# A nanobody against UspA, one substitution at a time

Let's begin with our starting design, a nanobody that sits across a helix, a strand and neighbouring loops of its target, universal stress protein A (UspA).

The target sequence: MNKKKILVPIDGTERSMHSLEFIKGIFKKDEVEVEIMNVKELVFIDGISLAEEIKNSENLGRRILDKAAEIMGEYDVKVHFTFGYPGDEIIRKAKEDNVDFIVMTKSTKKGLTRMIGSVTASVVKQAKCIVMIVPE

The starting nanobody, numbered sequentially along the chain rather than by an antibody scheme: QVQLQESGGGLVQAGGSLRLSCAASGSTGGIIVRGWYRQAPGKEREFVAAIYNNGFAIYRDSVKGRFTISRDNAKNTVYLQMNSLKPEDTAVYYCAALRRIGDDLTQYWGQGTQVTVSS

In silico complex, binder last:
């Protein structure tokens, strides 16, 4: 029997990692394949080369994904980093890999744009699979 | 070694449109990003737009909504559709490609194409 395939978007915050702990609490390691993804929304800043921006973003994404993979321990884990808008990339990856579940936290970001739930709302509206929202 | 050849520049009145093209040749395997920069006289070269190999595009704020970057992978070509052109868009436009070999990123430049927007 094929394992269930779970897509787990994370953004590097401690709260986003709670999705991983949730999975460990519900699924045994032999029941699931876990795909952990990080999406970087690149915003160009004058004075920094595109090559430098890409390398810095990839290094940060790699560190985030390495930490997440460490949390999952002996689970069957793949990691995926990409550039894009988080909602769009999550949906594209879920479709490409025909995932069974998307598991993500309801995160709140403070800043110039308080887009509370915008990624979550986009994923819920567009997903063709079960979406599990971990409250905190 | 990557060679980039721009085309499509020219003179256009404000409000008009132009479409720039950039064809890549040579050792194009490993190109992960293609894009456009511009340089007006007396100013530093500035970023305009870039597109990743997955289709994700980014734009300088001042051109967002007016310019669209796209690609044709079969022709190894990237395009910049420039609409609603303004005199401040006047510059030499340079195609750029970023190629990854292992851990190294190398940026390649075209020779540039002049875009002049008259009022």
């Amino acid at each position: 029997m094929n394992k269930k395939k779970i897509l787990v978007p994370i953004d590097g915050t401690e709260r986003s990692m709670h999705s991983l702990e949730f999975i460990k609490g519900i699924f045994k390691k032999d029941e699931v394949e876990v795909e952990i993804m990080n999406v970087k929304e690149l915003v160009f800043i004058d004075g920094i080369s595109l090559a430098e921006e890409i390398k810095n973003s990839e290094n940060l994404g790699r560190r985030i994904l390495d930490k997440a993979a460490e949390i999952m321990g002996e689970y069957d884990v793949k990691v995926h980093f990409t550039f894009g808008y988080p909602g769009d990339e999550i949906i594209r990856k879920a479709k490409e890999d025909n995932v069974d579940f998307i598991v993500m936290t309801k995160s709140t970001k403070k800043g110039l744009t308080r887009m509370i739930g915008s990624v979550t709302a986009s994923v819920v509206k567009q997903a063709k699979c079960i979406v599990m929202i971990v409250p905190e | 070694q990557v060679q980039l050849q721009e085309s499509g520049g020219g003179l256009v009145q404000a409000g008009g449109s132009l479409r720039l093209s950039c064809a890549a040749s040579g050792s194009t395997g490993g190109i992960i990003v293609r894009g456009w920069y511009r340089q007006a006289p007396g100013k530093e070269r500035e970023f305009v737009a870039a597109i990743y190999n997955n289709g994700f595009a980014i734009y300088r704020d001042s051109v967002k909504g007016r310019f669209t970057i796209s690609r044709d992978n079969a022709k190894n070509t990237v395009y910049l559709q420039m609409n609603s052109l303004k005199p401040e868009d006047t510059a030499v436009y340079y195609c750029a490609a970023l190629r990854r070999i292992g851990d190294d990123l190398t940026q390649y430049w075209g020779q540039g194409t002049q875009v002049t927007v008259s009022s």

Every structure and every effect on binding here is a computational prediction, and nothing has been measured.

On the target's helix, binder V33 in CDR1 and L98 and L105 in CDR3 together cover target L50, A51, I54 and K55, while binder R100 forms a salt bridge with target E58. Next door, CDR2 lays Y52, F56 and I58 over target L42, I54, F83, G84 and Y85, and binder N54 hydrogen-bonds to target T82 and the backbone of F83. The framework joins in too, with its F47 against target F44 and its R60 paired with target D46.

## 1. R100A

For our first step, R100A, the predicted outcome is a loss of affinity. The CDR3 arginine offers a positive charge to E58 on the target's helix. Alanine has neither the charge nor the reach, and the variant finds no reliable pose. The missing salt bridge is a likely cause, and we keep the starting design.

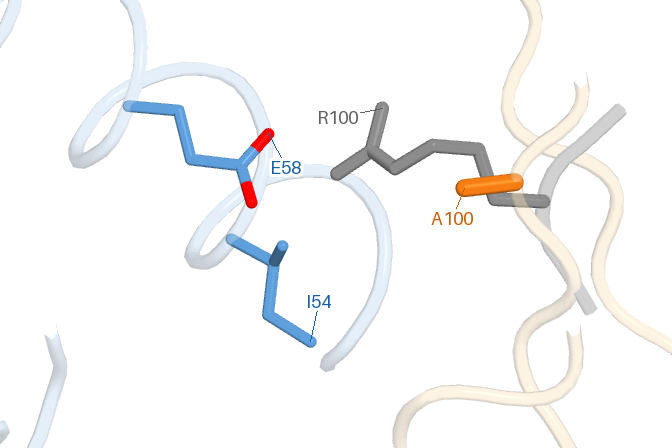
Binder R100A near target I54 and E58, with the old side chain in gray, the new one in orange and the target's residues in blue. Dashes in these pictures mark polar contacts in a single prediction; the text follows the consensus of the predictions, so the two can differ.

## 2. R100K

We try R100K, and modelled binding drops. Lysine keeps the positive charge, yet this variant cannot be placed with confidence either. So charge alone seems insufficient: pairing with target E58 may depend on arginine's longer reach and its flat group of hydrogen-bond donors. Arginine stays.

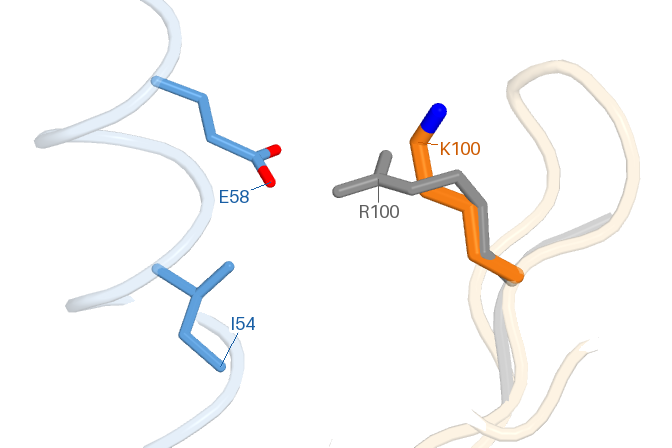
Binder R100K, laid onto the earlier design's pose, beside target I54 and E58.

## 3. D103E

The D103E substitution seems to do little to predicted binding. This CDR3 aspartate only grazes target K55, and glutamate, one carbon longer, makes no lasting contact. An acid near a lysine need not form a useful salt bridge. We stay with the starting design.

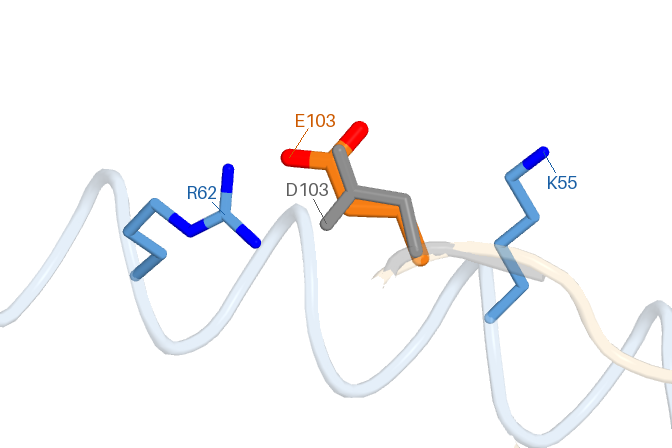
Binder D103E with target K55 and R62.

## 4. Y52D

Y52D has essentially no effect on computed binding. In CDR2, the tyrosine rests against target L42, I54 and F83, whereas aspartate just brushes F83. Binder F56 also loses its contact with target F83, while binder I32 gains one with target I54. That so much packing can go at no clear cost suggests tyrosine contributes little on balance. The substitution is not kept.

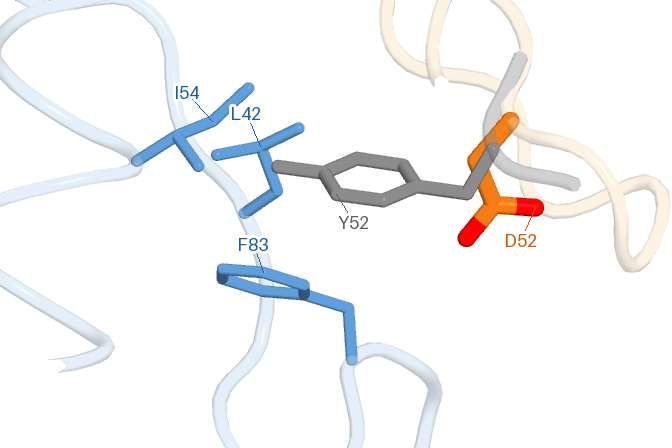
Binder Y52D among target L42, I54 and F83.

## 5. F56M

With F56M on the binder, predicted binding is down against the best design so far. The CDR2 phenylalanine lies over target F83, G84 and Y85, two aromatic residues flanking a glycine. Methionine is also hydrophobic, but it yields no dependable pose. A flexible chain is probably a poor substitute for a flat, rigid ring on this surface, and F56 remains.

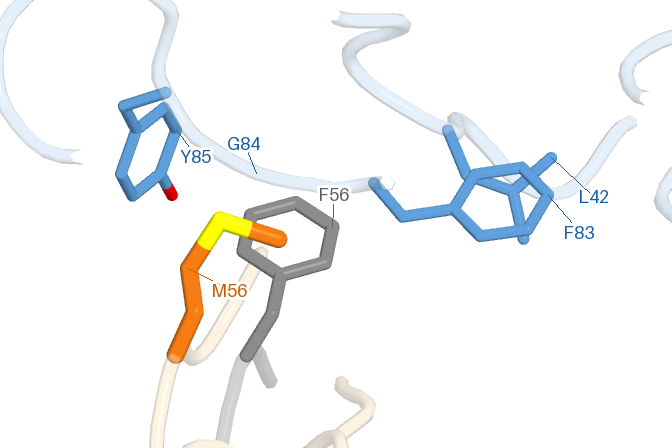
Binder F56M with target L42, F83, G84 and Y85.

## 6. V33D

For V33D, the prediction is a large loss of affinity. This CDR1 valine meets L50 and I54 on the hydrophobic face of the target's helix. With aspartate, no convincing complex emerges. The likely problem is that a carboxylate would have to shed its water beside side chains that offer no hydrogen bonds in return. We keep valine.

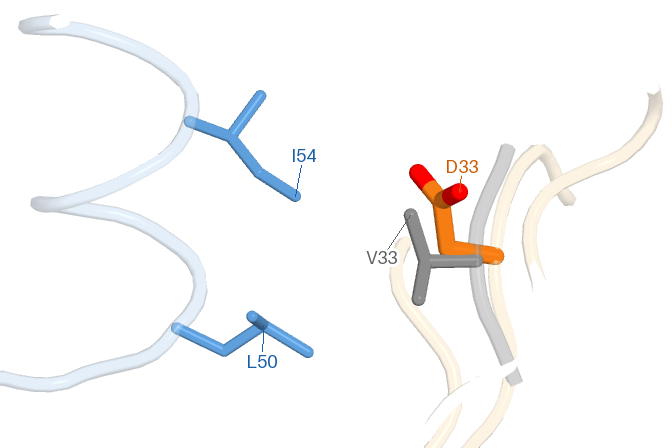
Binder V33D, laid onto the earlier design's pose, with target L50 and I54.

## 7. Y52T

We try Y52T, and modelled binding rises. Tyrosine's packing against target L42, I54 and F83 gives way to glancing contacts with L42 and F83, so the contacts do not explain the gain. Perhaps tyrosine pays a penalty for fitting here that a small, uncharged residue avoids. The Y52T variant becomes the best design so far.

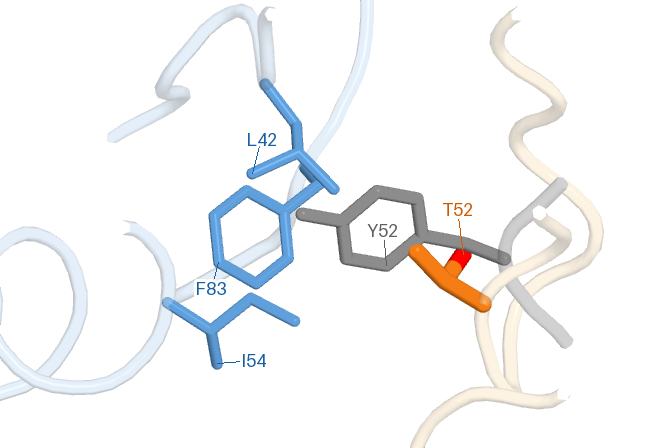
Binder Y52T beside target L42, I54 and F83.

## 8. A57P

The A57P substitution seems to help, according to the prediction. Neither alanine nor proline holds a steady contact with the target in this comparison, so any explanation is indirect. Proline restricts the backbone, and it may steady CDR2 between two of the binder's contact residues, F56 and I58. We carry Y52T/A57P forward.

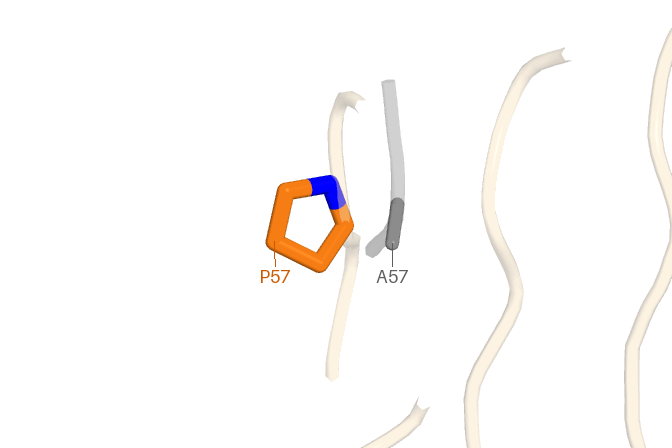
Binder A57P, with no target residue close enough to be drawn.

## 9. A50F

A50F weakens computed binding. The binder's alanine, at the start of CDR2, scarcely reaches target L50. Phenylalanine does pack against that leucine, but over in CDR3, binder L105 loses its contact with target K55. The added bulk may disturb how the nanobody sits on the helix, so a new contact need not be a net gain. We keep alanine.

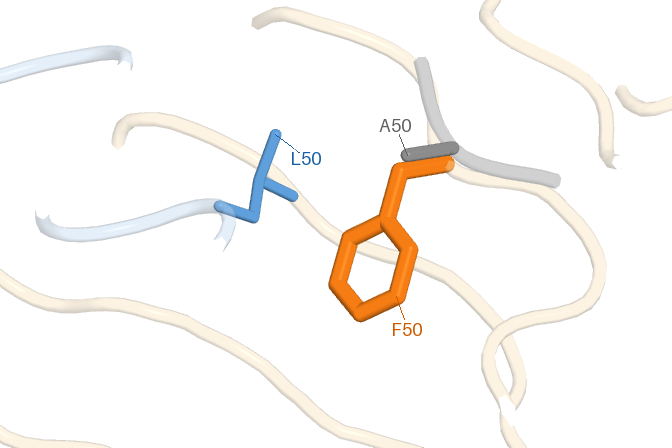
Binder A50F next to target L50.

## 10. L98R

With L98R, predicted binding falls far below that of the best design so far. At this stage the CDR3 leucine sits against target L50 and A51. The arginine variant has no trustworthy pose, plausibly because it brings a long, charged side chain to a small nonpolar patch. Leucine stays.

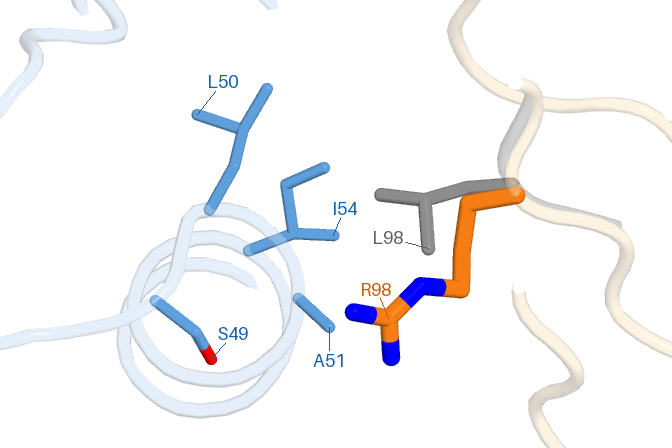
Binder L98R, laid onto the earlier design's pose, with target S49, L50, A51 and I54.

## 11. T52F

For T52F, the predicted outcome is a large gain of affinity. Where threonine only skims target L42 and F83, phenylalanine packs against both and reaches I54. Binder V33 also gains contact with target L50, although binder N54 gives up its hydrogen bond to target T82.

Recall that tyrosine touches the same three residues, yet ties with aspartate and trails threonine. One reading is that this nonpolar site rewards a ring but penalizes the hydroxyl at its tip, while aspartate brings a charge and little packing. That is an inference, particularly as only phenylalanine is tested alongside binder P57. We carry F52 and P57 forward.

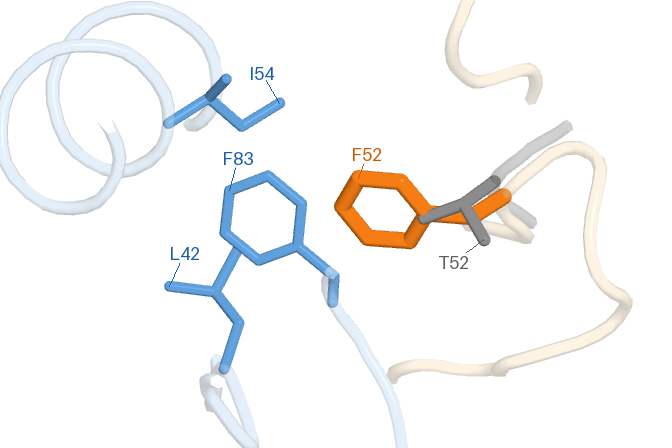
Binder T52F among target L42, I54 and F83.

## 12. F56G

We try F56G, and modelled binding drops sharply. The ring by now spans target E41, L42, F83, G84 and Y85. Without it the pose shifts, and the glycine backbone hydrogen-bonds to target E89 and the backbone of F83.

Elsewhere, binder N54 trades its bond to target F83 for a backbone hydrogen bond to T82, and the backbone of binder Y59 bonds to target Y85. Binder I58 reaches target G84, while binder I32 leaves target I54. The new contacts apparently cannot replace the ring's broad packing, so F56 stays.

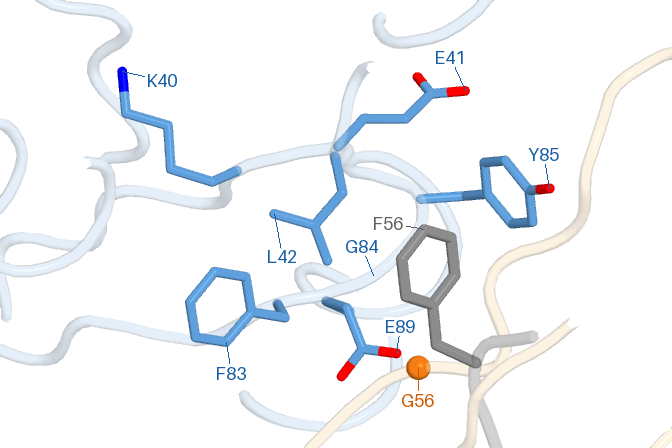
Binder F56G with target K40, E41, L42, F83, G84, Y85 and E89.

## 13. T106I

The T106I substitution seems to leave predicted binding where it is. Neither side chain at this CDR3 position stays in touch with the target, so the extra hydrophobic surface presumably has no partner. A backbone hydrogen bond appears from binder D103 to target K55, without evident benefit. We retain threonine.

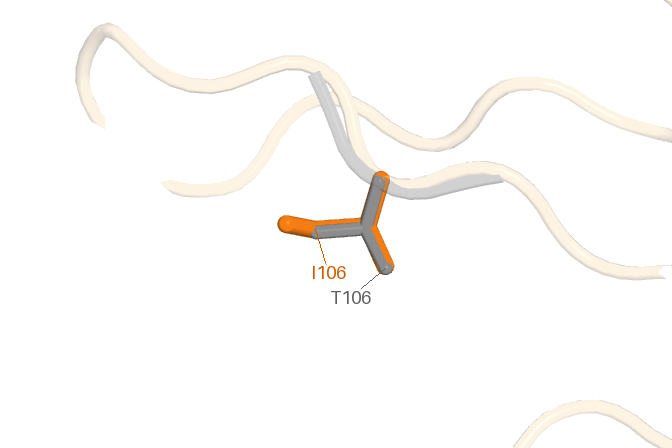
Binder T106I, with no target residue near enough to be shown.

## 14. I58W

I58W greatly weakens computed binding. The CDR2 isoleucine fits against the target loop at L42, V43 and F44, and tryptophan keeps L42 and F44 but loses V43. Binder F56 also comes away from target E41 and L42, and binder I32 from target I54.

Hydrogen bonds form from binder N54 to target T82 and from the backbone of binder D103 to target K55, but they do not compensate. The large indole probably crowds a closely fitted region. We keep isoleucine.

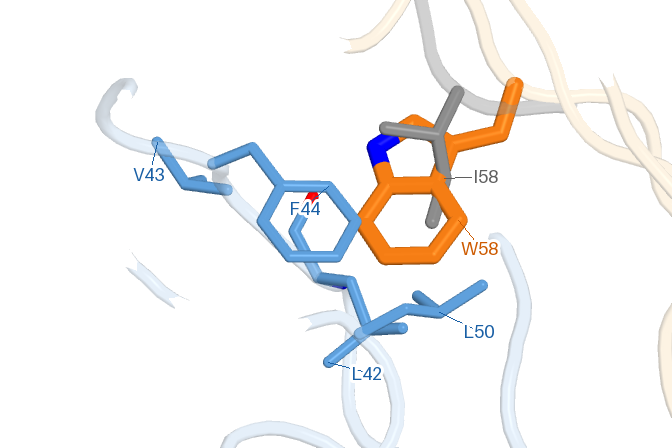
Binder I58W with target L42, V43, F44 and L50.

## 15. V33L

With V33L, predicted binding is about level with the best design so far. Both side chains lean on target L50. That leucine gains binder F47 as a partner and loses binder L98, while binder R60 forms a salt bridge with target D46. The position seems to tolerate a slightly larger aliphatic residue, in contrast to aspartate, but valine stays.

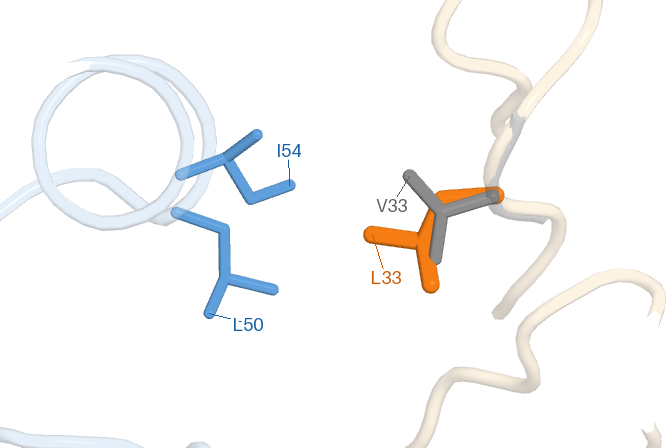
Binder V33L beside target L50 and I54.

## 16. Y59H

For Y59H, the prediction is no real change in affinity. This CDR2 tyrosine makes only marginal contact with target F44, and histidine makes none that persists. The salt bridge from binder R60 to target D46 appears again, once more with no net benefit. The substitution is not kept.

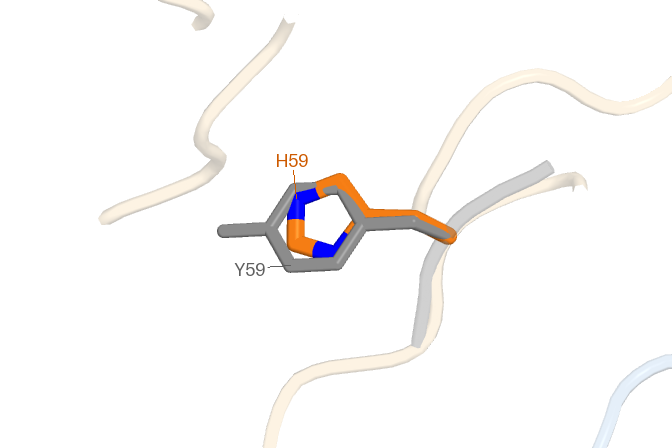
Binder Y59H, with no target residue close enough to be drawn.

## What this target wants from a binder

The best design overall is the one from step 11. It differs from the start by Y52F/A57P, is predicted to bind far better, and has a confidently modelled interface.

Its sequence: QVQLQESGGGLVQAGGSLRLSCAASGSTGGIIVRGWYRQAPGKEREFVAAIFNNGFPIYRDSVKGRFTISRDNAKNTVYLQMNSLKPEDTAVYYCAALRRIGDDLTQYWGQGTQVTVSS

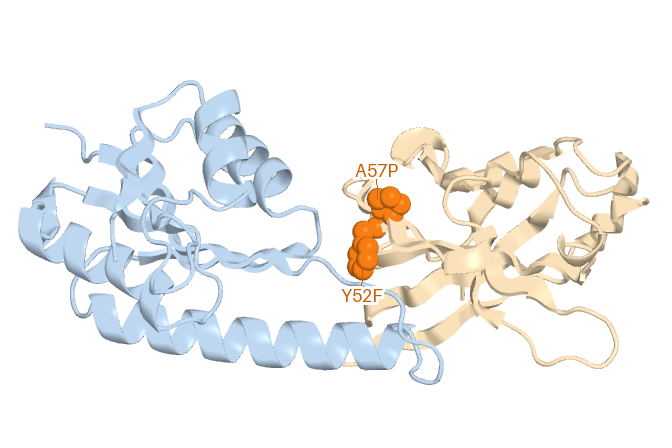
The whole final complex, with the target in pale blue, the binder in pale orange and the side chains of Y52F/A57P as orange spheres.

So what should we take away? The predictions favor a closely fitted, largely hydrophobic CDR2. That means phenylalanine at binder position 52, bridging target L42, I54 and F83, and another at 56, spread over target F83, G84 and Y85 and reaching E41 and L42. They also favor isoleucine at binder position 58, along target L42 to F44, and proline at 57, which in the final complex rests against target Y85.

Against the target's helix, they favor aliphatic side chains: valine or leucine at binder position 33, facing target L50, and leucine at 98, facing target L50 and A51. At binder position 100 they favor arginine, paired with target E58, over both lysine and alanine.

As for what to avoid on the binder, the predictions argue against charge at 33 or 98, bulky aromatics at 50 or 58, and losing the ring at 56. The substitutions tried at 59, 103 and 106, which hardly meet the target, make little computed difference. On this surface, the predictions favor preserving snug nonpolar packing over trading it for extra hydrogen bonds.